Side-chain replacements in a nanobody designed against a PqqD family chaperone

The target was a PqqD family peptide modification chaperone from an unclassified Sphingomonas.

Target sequence: MVLGPDSCISRNGDILHSAIGDETVMMSVAAGEFYDLDPVAGRIWQLLEVPGTVAQLRDRLCAEFEVDPATCEADVLLFLGELQALDLVRVVAS

Starting nanobody, numbered sequentially along the chain: QVQLQESGGGLVQAGGSLRLSCAASGRTSSINSMGWFRQAPGKEREFVATVGWLGRITVYADFVKGRFTLSRDNAKNMVYLQMNSLKPEDTAVYYCGASKDLIGGYNEEDYDYWGQGTQVTVSS

A model of the two together, with the target as the first chain:
């Protein structure tokens, strides 16, 4: 699925997560895999505690991390696409 | 049109460490994720770990149990597998794989390119 700024993103359920230092570790019991997220990725996951659009996530991250807005949006889209491919998130109707 | 070359394998005593490297060359702009599989004699190739394009999410098989760390340097088109606390059961040929469209997972079919492998042997 191609994501855009208006795509609304929600976590898939039943993913365990915990902070270890400044990173986030997640586990899918069903898949038998675990995932390490760096601090930026962990923040995105935290923000997705409630569904949000790509644009909302971008705006929050750009404000928090002093990143060029075009680079920030491109990285957020790529990362959310990776989460979608791993079945960790889904696109939902807003 | 993508070539992958593994290096860093060798013989090490149990409890030791090795760092594997995989260099990508060719049309590397088509690569999304890179990862590692391994194959012991008489066994099927099994998933070890994969990392996404930005290096922000890394996926590990359960048996890794924190002993291996995968990292990626896109400026050099390299991925690195740091292998610590090695056990005789880790003895295998380690293969680098790359996926062009989506981040690859545990299935070999998700990976479009493969290296020729590097031998890791852990003596007891």
């Amino acid at each position: 699925m191609v994501l855009g700024p208006d795509s609304c993103i929600s976590r898939n359920g039943d993913i365990l997560h915990s902070a270890i230092g400044d990173e986030t570790v997640m586990m899918s019991v069903a898949a038998g895999e675990f995932y390490d997220l760096d601090p930026v990725a962990g923040r995105i996951w935290q923000l997705l505690e409630v569904p949000g659009t790509v644009a909302q996530l971008r705006d929050r991250l750009c404000a928090e991390f002093e990143v060029d807005p075009a680079t920030c949006e491109a990285d957020v889209l790529l990362f959310l696409g990776e989460l979608q491919a791993l079945d960790l998130v889904r696109v939902v109707a807003s | 049109q993508v070539q992958l070359q593994e290096s860093g394998g060798g013989l090490v005593q149990a409890g030791g460490s090795l760092r594997l490297s995989c260099a990508a060359s060719g049309r590397t702009s088509s690569i999304n994720s890179m990862g590692w599989f391994r194959q012991a004699p008489g066994k099927e190739r099994e998933f070890v770990a994969t990392v996404g394009w930005l290096g922000r999410i890394t996926v590990y098989a359960d048996f890794v149990k924190g002993r291996f760390t995968l990292s990626r340097d896109n400026a050099k088109n390299m991925v690195y597998l740091q292998m610590n606390s090695l056990k005789p059961e880790d003895t295998a040929v380690y293969y680098c794989g790359a996926s062009k469209d989506l981040i690859g997972g545990y299935n070999e079919e998700d990976y479009d390119y493969w290296g020729q492998g590097t031998q890791v042997t852990v003596s007891s």

All structures and effects of sequence changes described here were inferred from computer predictions, and none was measured.

1. Ile57Asn/Thr58Asn, in the nanobody's CDR2 loop, was predicted to destabilize the complex severely. In the starting design, Ile57 lay against a hydrophobic patch formed by the target's Tyr35, Leu37, Phe79 and Leu86, while Thr58 made a main-chain hydrogen bond with target Asp36. The variant could not be placed reliably on the target. A polar amide probably suited that patch poorly, although the effects of the two replacements could not be separated.

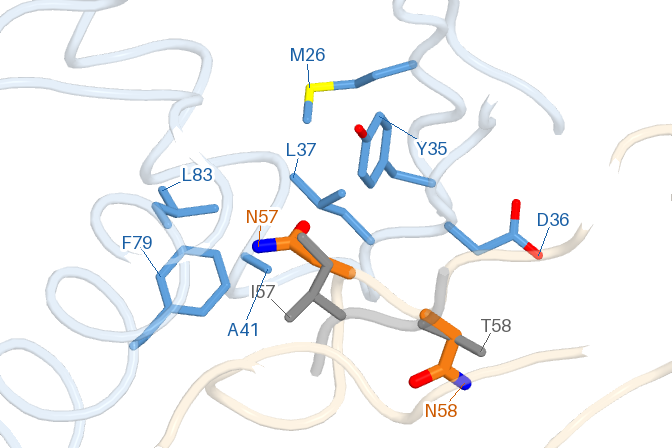
Ile57Asn/Thr58Asn overlaid on the earlier pose near target Tyr35, Asp36, Leu37 and Phe79, with old side chains gray, new ones orange and target residues blue. The close-ups each come from a single predicted structure, whose polar contacts are dashed; the text follows the consensus of the predictions, so the two can differ.

2. Ile103Met/Tyr106Asp, in CDR3, was predicted to stabilize the complex, and this variant became the parent sequence. Methionine kept the isoleucine's contacts with target Glu82 and Leu86. Aspartate, like the tyrosine before it, touched target Glu33, but brought two negative charges close together. Nanobody framework residue Val64 also gained a contact with target Phe34. The flexible methionine may have settled more easily against the helix, but the contacts did not clearly explain the gain or assign it to either replacement.

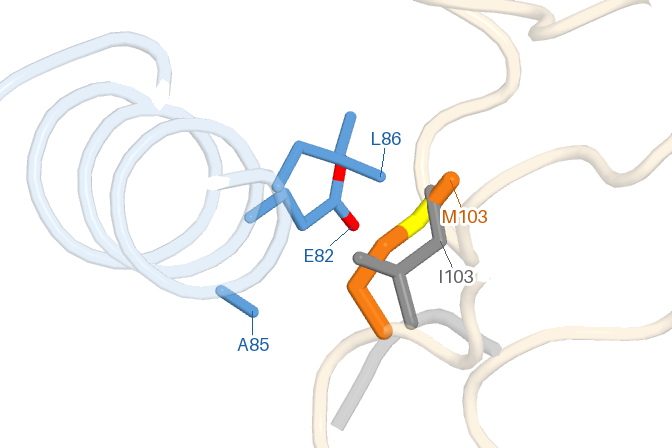
Ile103Met beside target Glu82, Ala85 and Leu86.

3. A large destabilization was predicted for Gly52Thr/Leu54Ile, both in CDR2. In the parent sequence, Gly52 only grazed target Glu82, and Leu54 rested on target Leu78 and Phe79. No dependable binding arrangement emerged for the variant. Threonine and isoleucine both branch at the beta carbon, adding bulk close to the backbone, so either could have crowded the loop where it met the target's helix.

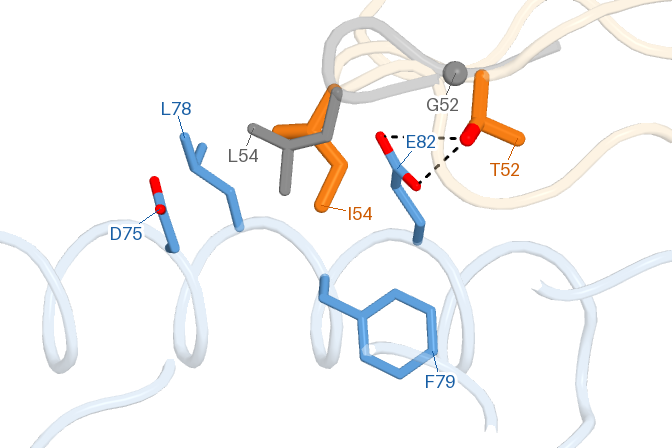
Gly52Thr/Leu54Ile with target Asp75, Leu78, Phe79 and Glu82.

4. Arg56Phe, also in CDR2, was predicted to destabilize the complex greatly. The arginine had formed both a salt bridge and a main-chain hydrogen bond with target Asp38, and had touched target Val40 and Phe79. With phenylalanine, the nanobody's position became uncertain. An aromatic ring cannot pair with a carboxylate as arginine does, and losing that pairing may have mattered in this particular parent sequence.

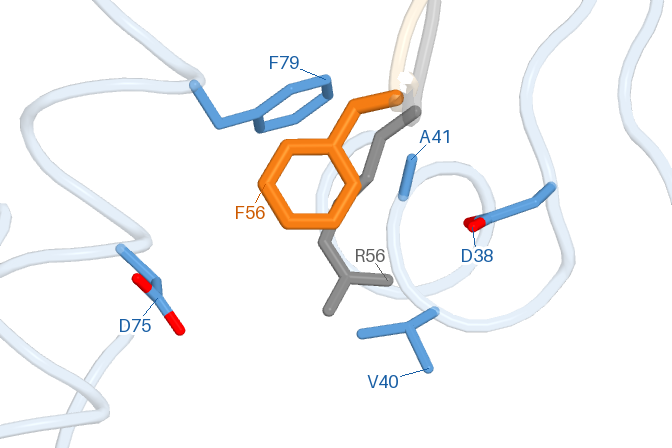
Arg56Phe among target Asp38, Val40, Asp75 and Phe79.

5. Ile57Val removed just one carbon, yet the predicted destabilization was large. The isoleucine had reached the target's Tyr35, Leu37, Phe79 and Leu86, whereas the valine variant gave no trustworthy model of the complex. Because this replacement came alone and preserved both hydrophobicity and branching, it suggested that the side chain needed sufficient length to fill the patch.

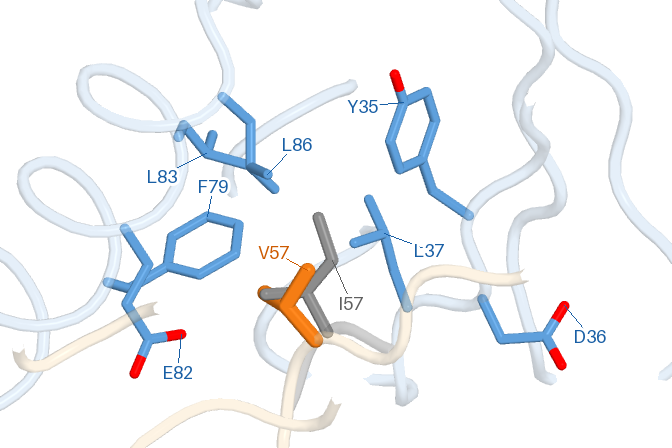
Ile57Val facing target Tyr35, Leu37, Phe79 and Leu86.

6. With Leu54Ile/Ile57Trp, the complex was predicted to be much less stable. The replacements altered the nanobody's contacts with target Leu78 and Phe79 at position 54 and with the hydrophobic patch at position 57, and no convincing docked structure remained. The rigid indole may have been too large for the space occupied by isoleucine. However, Leu54Ile had also been present in variant 3 and could have contributed to both results.

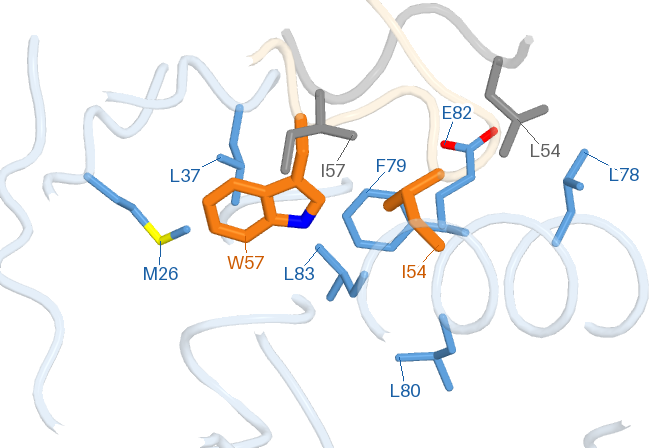
Leu54Ile/Ile57Trp superimposed on the earlier pose, with target Leu37, Leu78, Phe79 and Leu83.

7. Ile57Tyr/Thr58Val was predicted to destabilize the complex sharply. Neither the packing at nanobody position 57 nor the hydrogen bond from position 58 to target Asp36 could be followed in the variant, whose placement was unreliable. Valine resembles threonine in shape and can make the same main-chain bond. The bulky, hydroxyl-bearing tyrosine was therefore the likelier cause, although it was not tested alone.

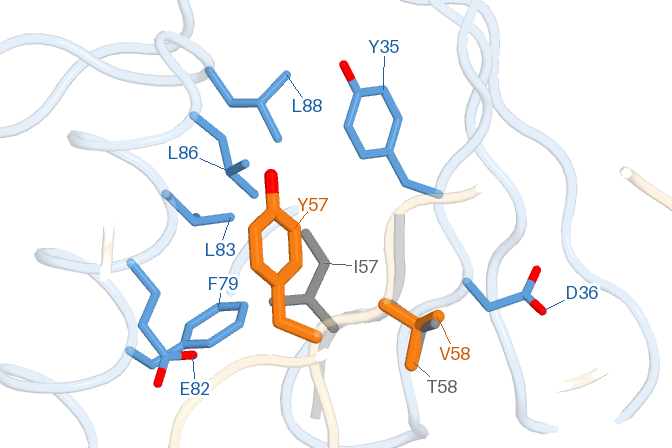
Ile57Tyr/Thr58Val overlaid on the earlier pose beside target Tyr35, Asp36, Phe79 and Leu86.

8. Ile57Leu left the predicted stability essentially unchanged, and the parent sequence was retained. Leucine kept the contacts with target Leu37, Phe79 and Leu86, and exchanged target Tyr35 for Glu82. Nearby, the nanobody's Leu54 and Arg56 lost touch with target Phe79, and its Leu102 with target Leu78. Set beside the valine result, this suggested that the patch accepted different branching as long as aliphatic volume was preserved.

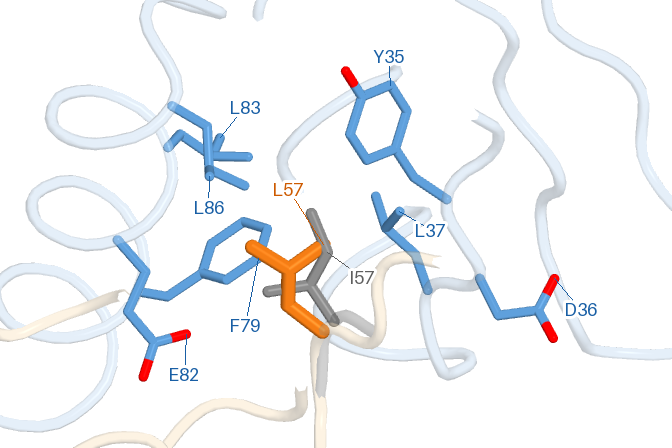
Ile57Leu with target Tyr35, Leu37, Phe79, Glu82 and Leu86.

9. For Arg56Leu/Thr58Ile, the prediction was a severe destabilization. The original nanobody residues had made main-chain hydrogen bonds with target Asp38 and Asp36, respectively, and the arginine had added its salt bridge. The variant adopted no well-defined position. Placing two nonpolar side chains beside this acidic stretch may have been unfavorable, but the share of each was unknown.

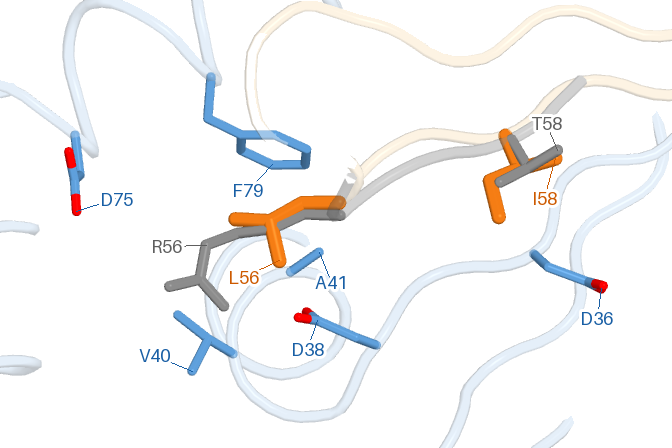
Arg56Leu/Thr58Ile superimposed on the earlier pose near target Asp36, Asp38, Val40 and Phe79.

10. Met103Tyr/Asp106Lys was predicted to destabilize the complex substantially. In the parent sequence, Met103 lay on target Glu82 and Leu86, and Asp106 sat beside target Glu33. Lysine would seem the better partner for a glutamate, yet the variant could not be docked with any certainty. The tyrosine ring may have fitted poorly where aliphatic side chains had served, so the pair gave no clean test of the charge reversal.

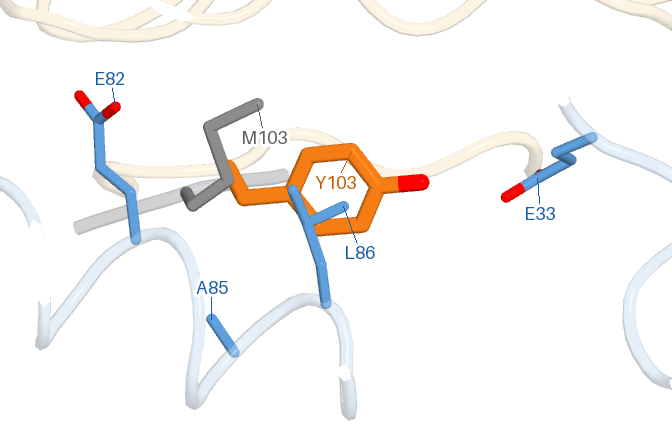
Met103Tyr with target Glu33, Glu82, Ala85 and Leu86.

11. Ile57Lys brought a large predicted destabilization. The isoleucine's contacts with target Tyr35, Leu37, Phe79 and Leu86 gave way to a model too uncertain to interpret. Lysine has ample length, but it ends in a charged group that is costly to remove from water. That cost probably made it unsuitable for this largely nonpolar site.

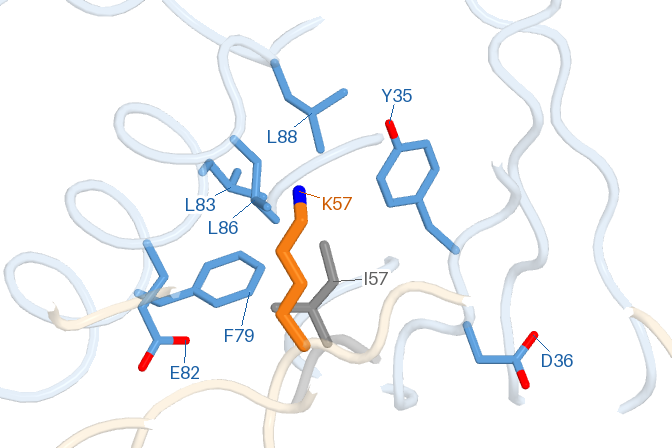
Ile57Lys overlaid on the earlier pose among target Tyr35, Phe79, Leu83 and Leu86.

12. Trp53Arg, in CDR2, was predicted to stabilize the complex and was carried into the parent sequence. Arginine preserved the hydrogen bond from the nanobody backbone to target Glu82 and packed on target Leu78, a contact that tryptophan had made in the starting design but no longer made in the parent sequence. Elsewhere, nanobody Ile57 lost its contact with target Tyr35, and nanobody Tyr60 and Val64 stopped packing on target Phe34. The gain may have come from a flexible, positively charged side chain lying along an acidic helix, although no salt bridge appeared.

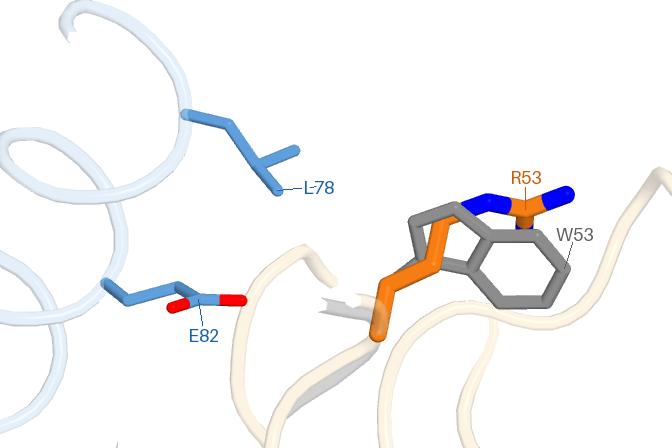
Trp53Arg beside target Leu78 and Glu82.

13. Arg56Phe/Asp101Glu had no appreciable effect on predicted stability and was not kept. Phenylalanine retained the main-chain bond with target Asp38, gave up the salt bridge and the packing on Asp38 and Val40, and lay instead against target Asp75 and Phe79. Position 101, in CDR3, made no consistent target contact with either acid. Nanobody Ile57 and Leu102 picked up target Tyr35 and Glu82, respectively, while nanobody Leu54 and Tyr60 lost target Asp75 and Asp36. The contrast with variant 4 showed that the salt bridge was dispensable in some settings. Either Arg53 or Glu101 in the nanobody could have made the difference.

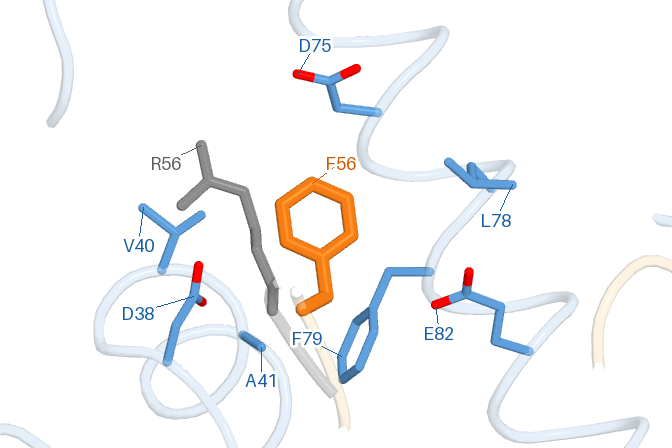
Arg56Phe with target Asp38, Val40, Asp75 and Phe79.

14. Stabilization was predicted for Ile57Leu/Gly104Pro, and both replacements entered the parent sequence. Leucine kept the contacts with target Leu37 and Phe79 and traded target Leu86 for Glu82, while nanobody Tyr60 no longer packed on target Asp36. In CDR3, Gly104 had merely brushed target Leu86, and proline made no lasting contact. Proline restricts the backbone and may have held the loop in a useful shape. The neutral result for Ile57Leu alone fitted that idea, but it came from an earlier parent sequence, so the credit remained uncertain.

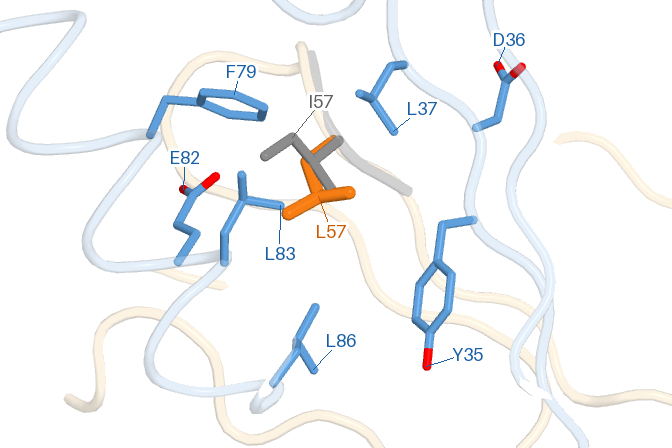
Ile57Leu facing target Leu37, Phe79, Glu82 and Leu86.

15. Gly52Ala/Gly105Lys was predicted to destabilize the complex, though less drastically than the other unfavorable variants. Both glycines had made only glancing contact with the target. Alanine now pressed on target Glu82, while lysine, in CDR3, hydrogen-bonded to the backbone of target Ala85 and packed on target Leu86. However, nanobody Arg53 lost its backbone hydrogen bond to Glu82, and nanobody Met103 lost contact with the same target residue. The added methyl group may have disturbed the fit around this glutamate, although the lysine could also have been responsible.

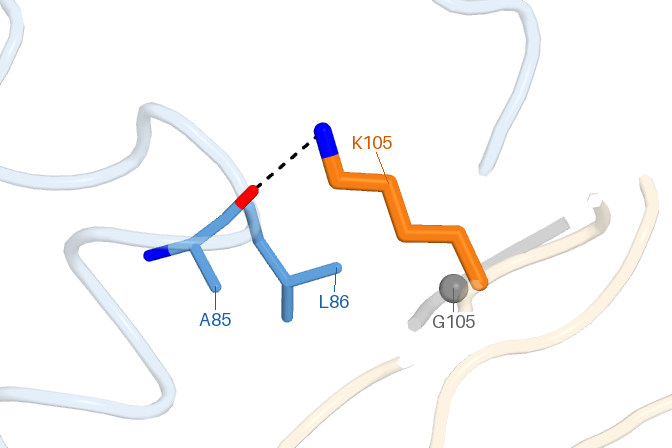
Gly105Lys next to target Ala85 and Leu86.

16. Gly52Arg was predicted to destabilize the complex profoundly. The glycine had sat just within reach of target Glu82, a potential charge partner for arginine, but the variant yielded no credible bound structure. Together with the threonine and alanine variants, this single replacement suggested that position 52 had little room for a side chain, or needed a backbone shape that favored glycine.

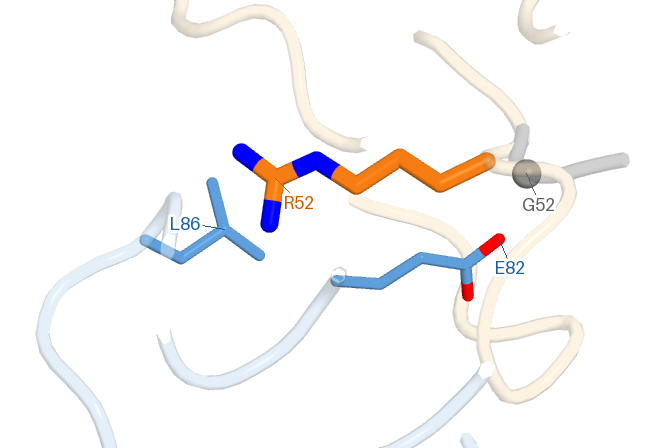
Gly52Arg superimposed on the earlier pose near target Glu82 and Leu86.

The best design was variant 14, which carried Trp53Arg/Ile57Leu/Ile103Met/Gly104Pro/Tyr106Asp relative to the start. Its complex was modelled with confidence and was predicted to be far more stable than the starting one.

Final nanobody: QVQLQESGGGLVQAGGSLRLSCAASGRTSSINSMGWFRQAPGKEREFVATVGRLGRLTVYADFVKGRFTLSRDNAKNMVYLQMNSLKPEDTAVYYCGASKDLMPGDNEEDYDYWGQGTQVTVSS

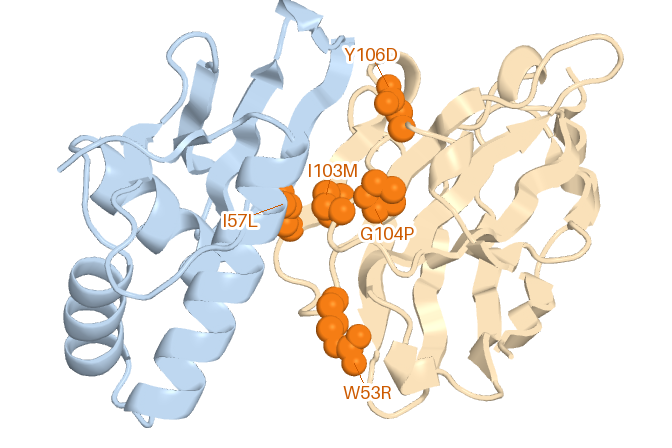
The whole final complex, with the target pale blue, the nanobody pale orange and the side chains that differ from the start as orange spheres.

Overall, the predictions favored a binder that paired its backbone with the target's strand and laid aliphatic side chains against the adjacent helix. Nanobody Arg56, Thr58, Tyr60 and Asp62 made main-chain hydrogen bonds with target Asp38, Asp36, Phe34 and Gly32, respectively. Position 57, facing target Leu37 and Phe79, needed leucine or isoleucine. Valine and lysine were disfavored there on their own, as were the paired variants containing asparagine, tyrosine or tryptophan.

Along the helix, the predictions favored glycine at nanobody position 52 and arginine at 53, with its backbone bonded to target Glu82. Leu54 and Leu102 covered target Leu78, and Met103 lay on target Glu82 and Leu86. Arginine was the safer choice at position 56, since phenylalanine was tolerated in only one setting. Met103 with Asp106, and Pro104 with Leu57, were supported only as pairs. The main things to avoid were a change of size or polarity at position 57, added bulk at position 52, and a charged residue chosen simply because an opposite charge lay nearby.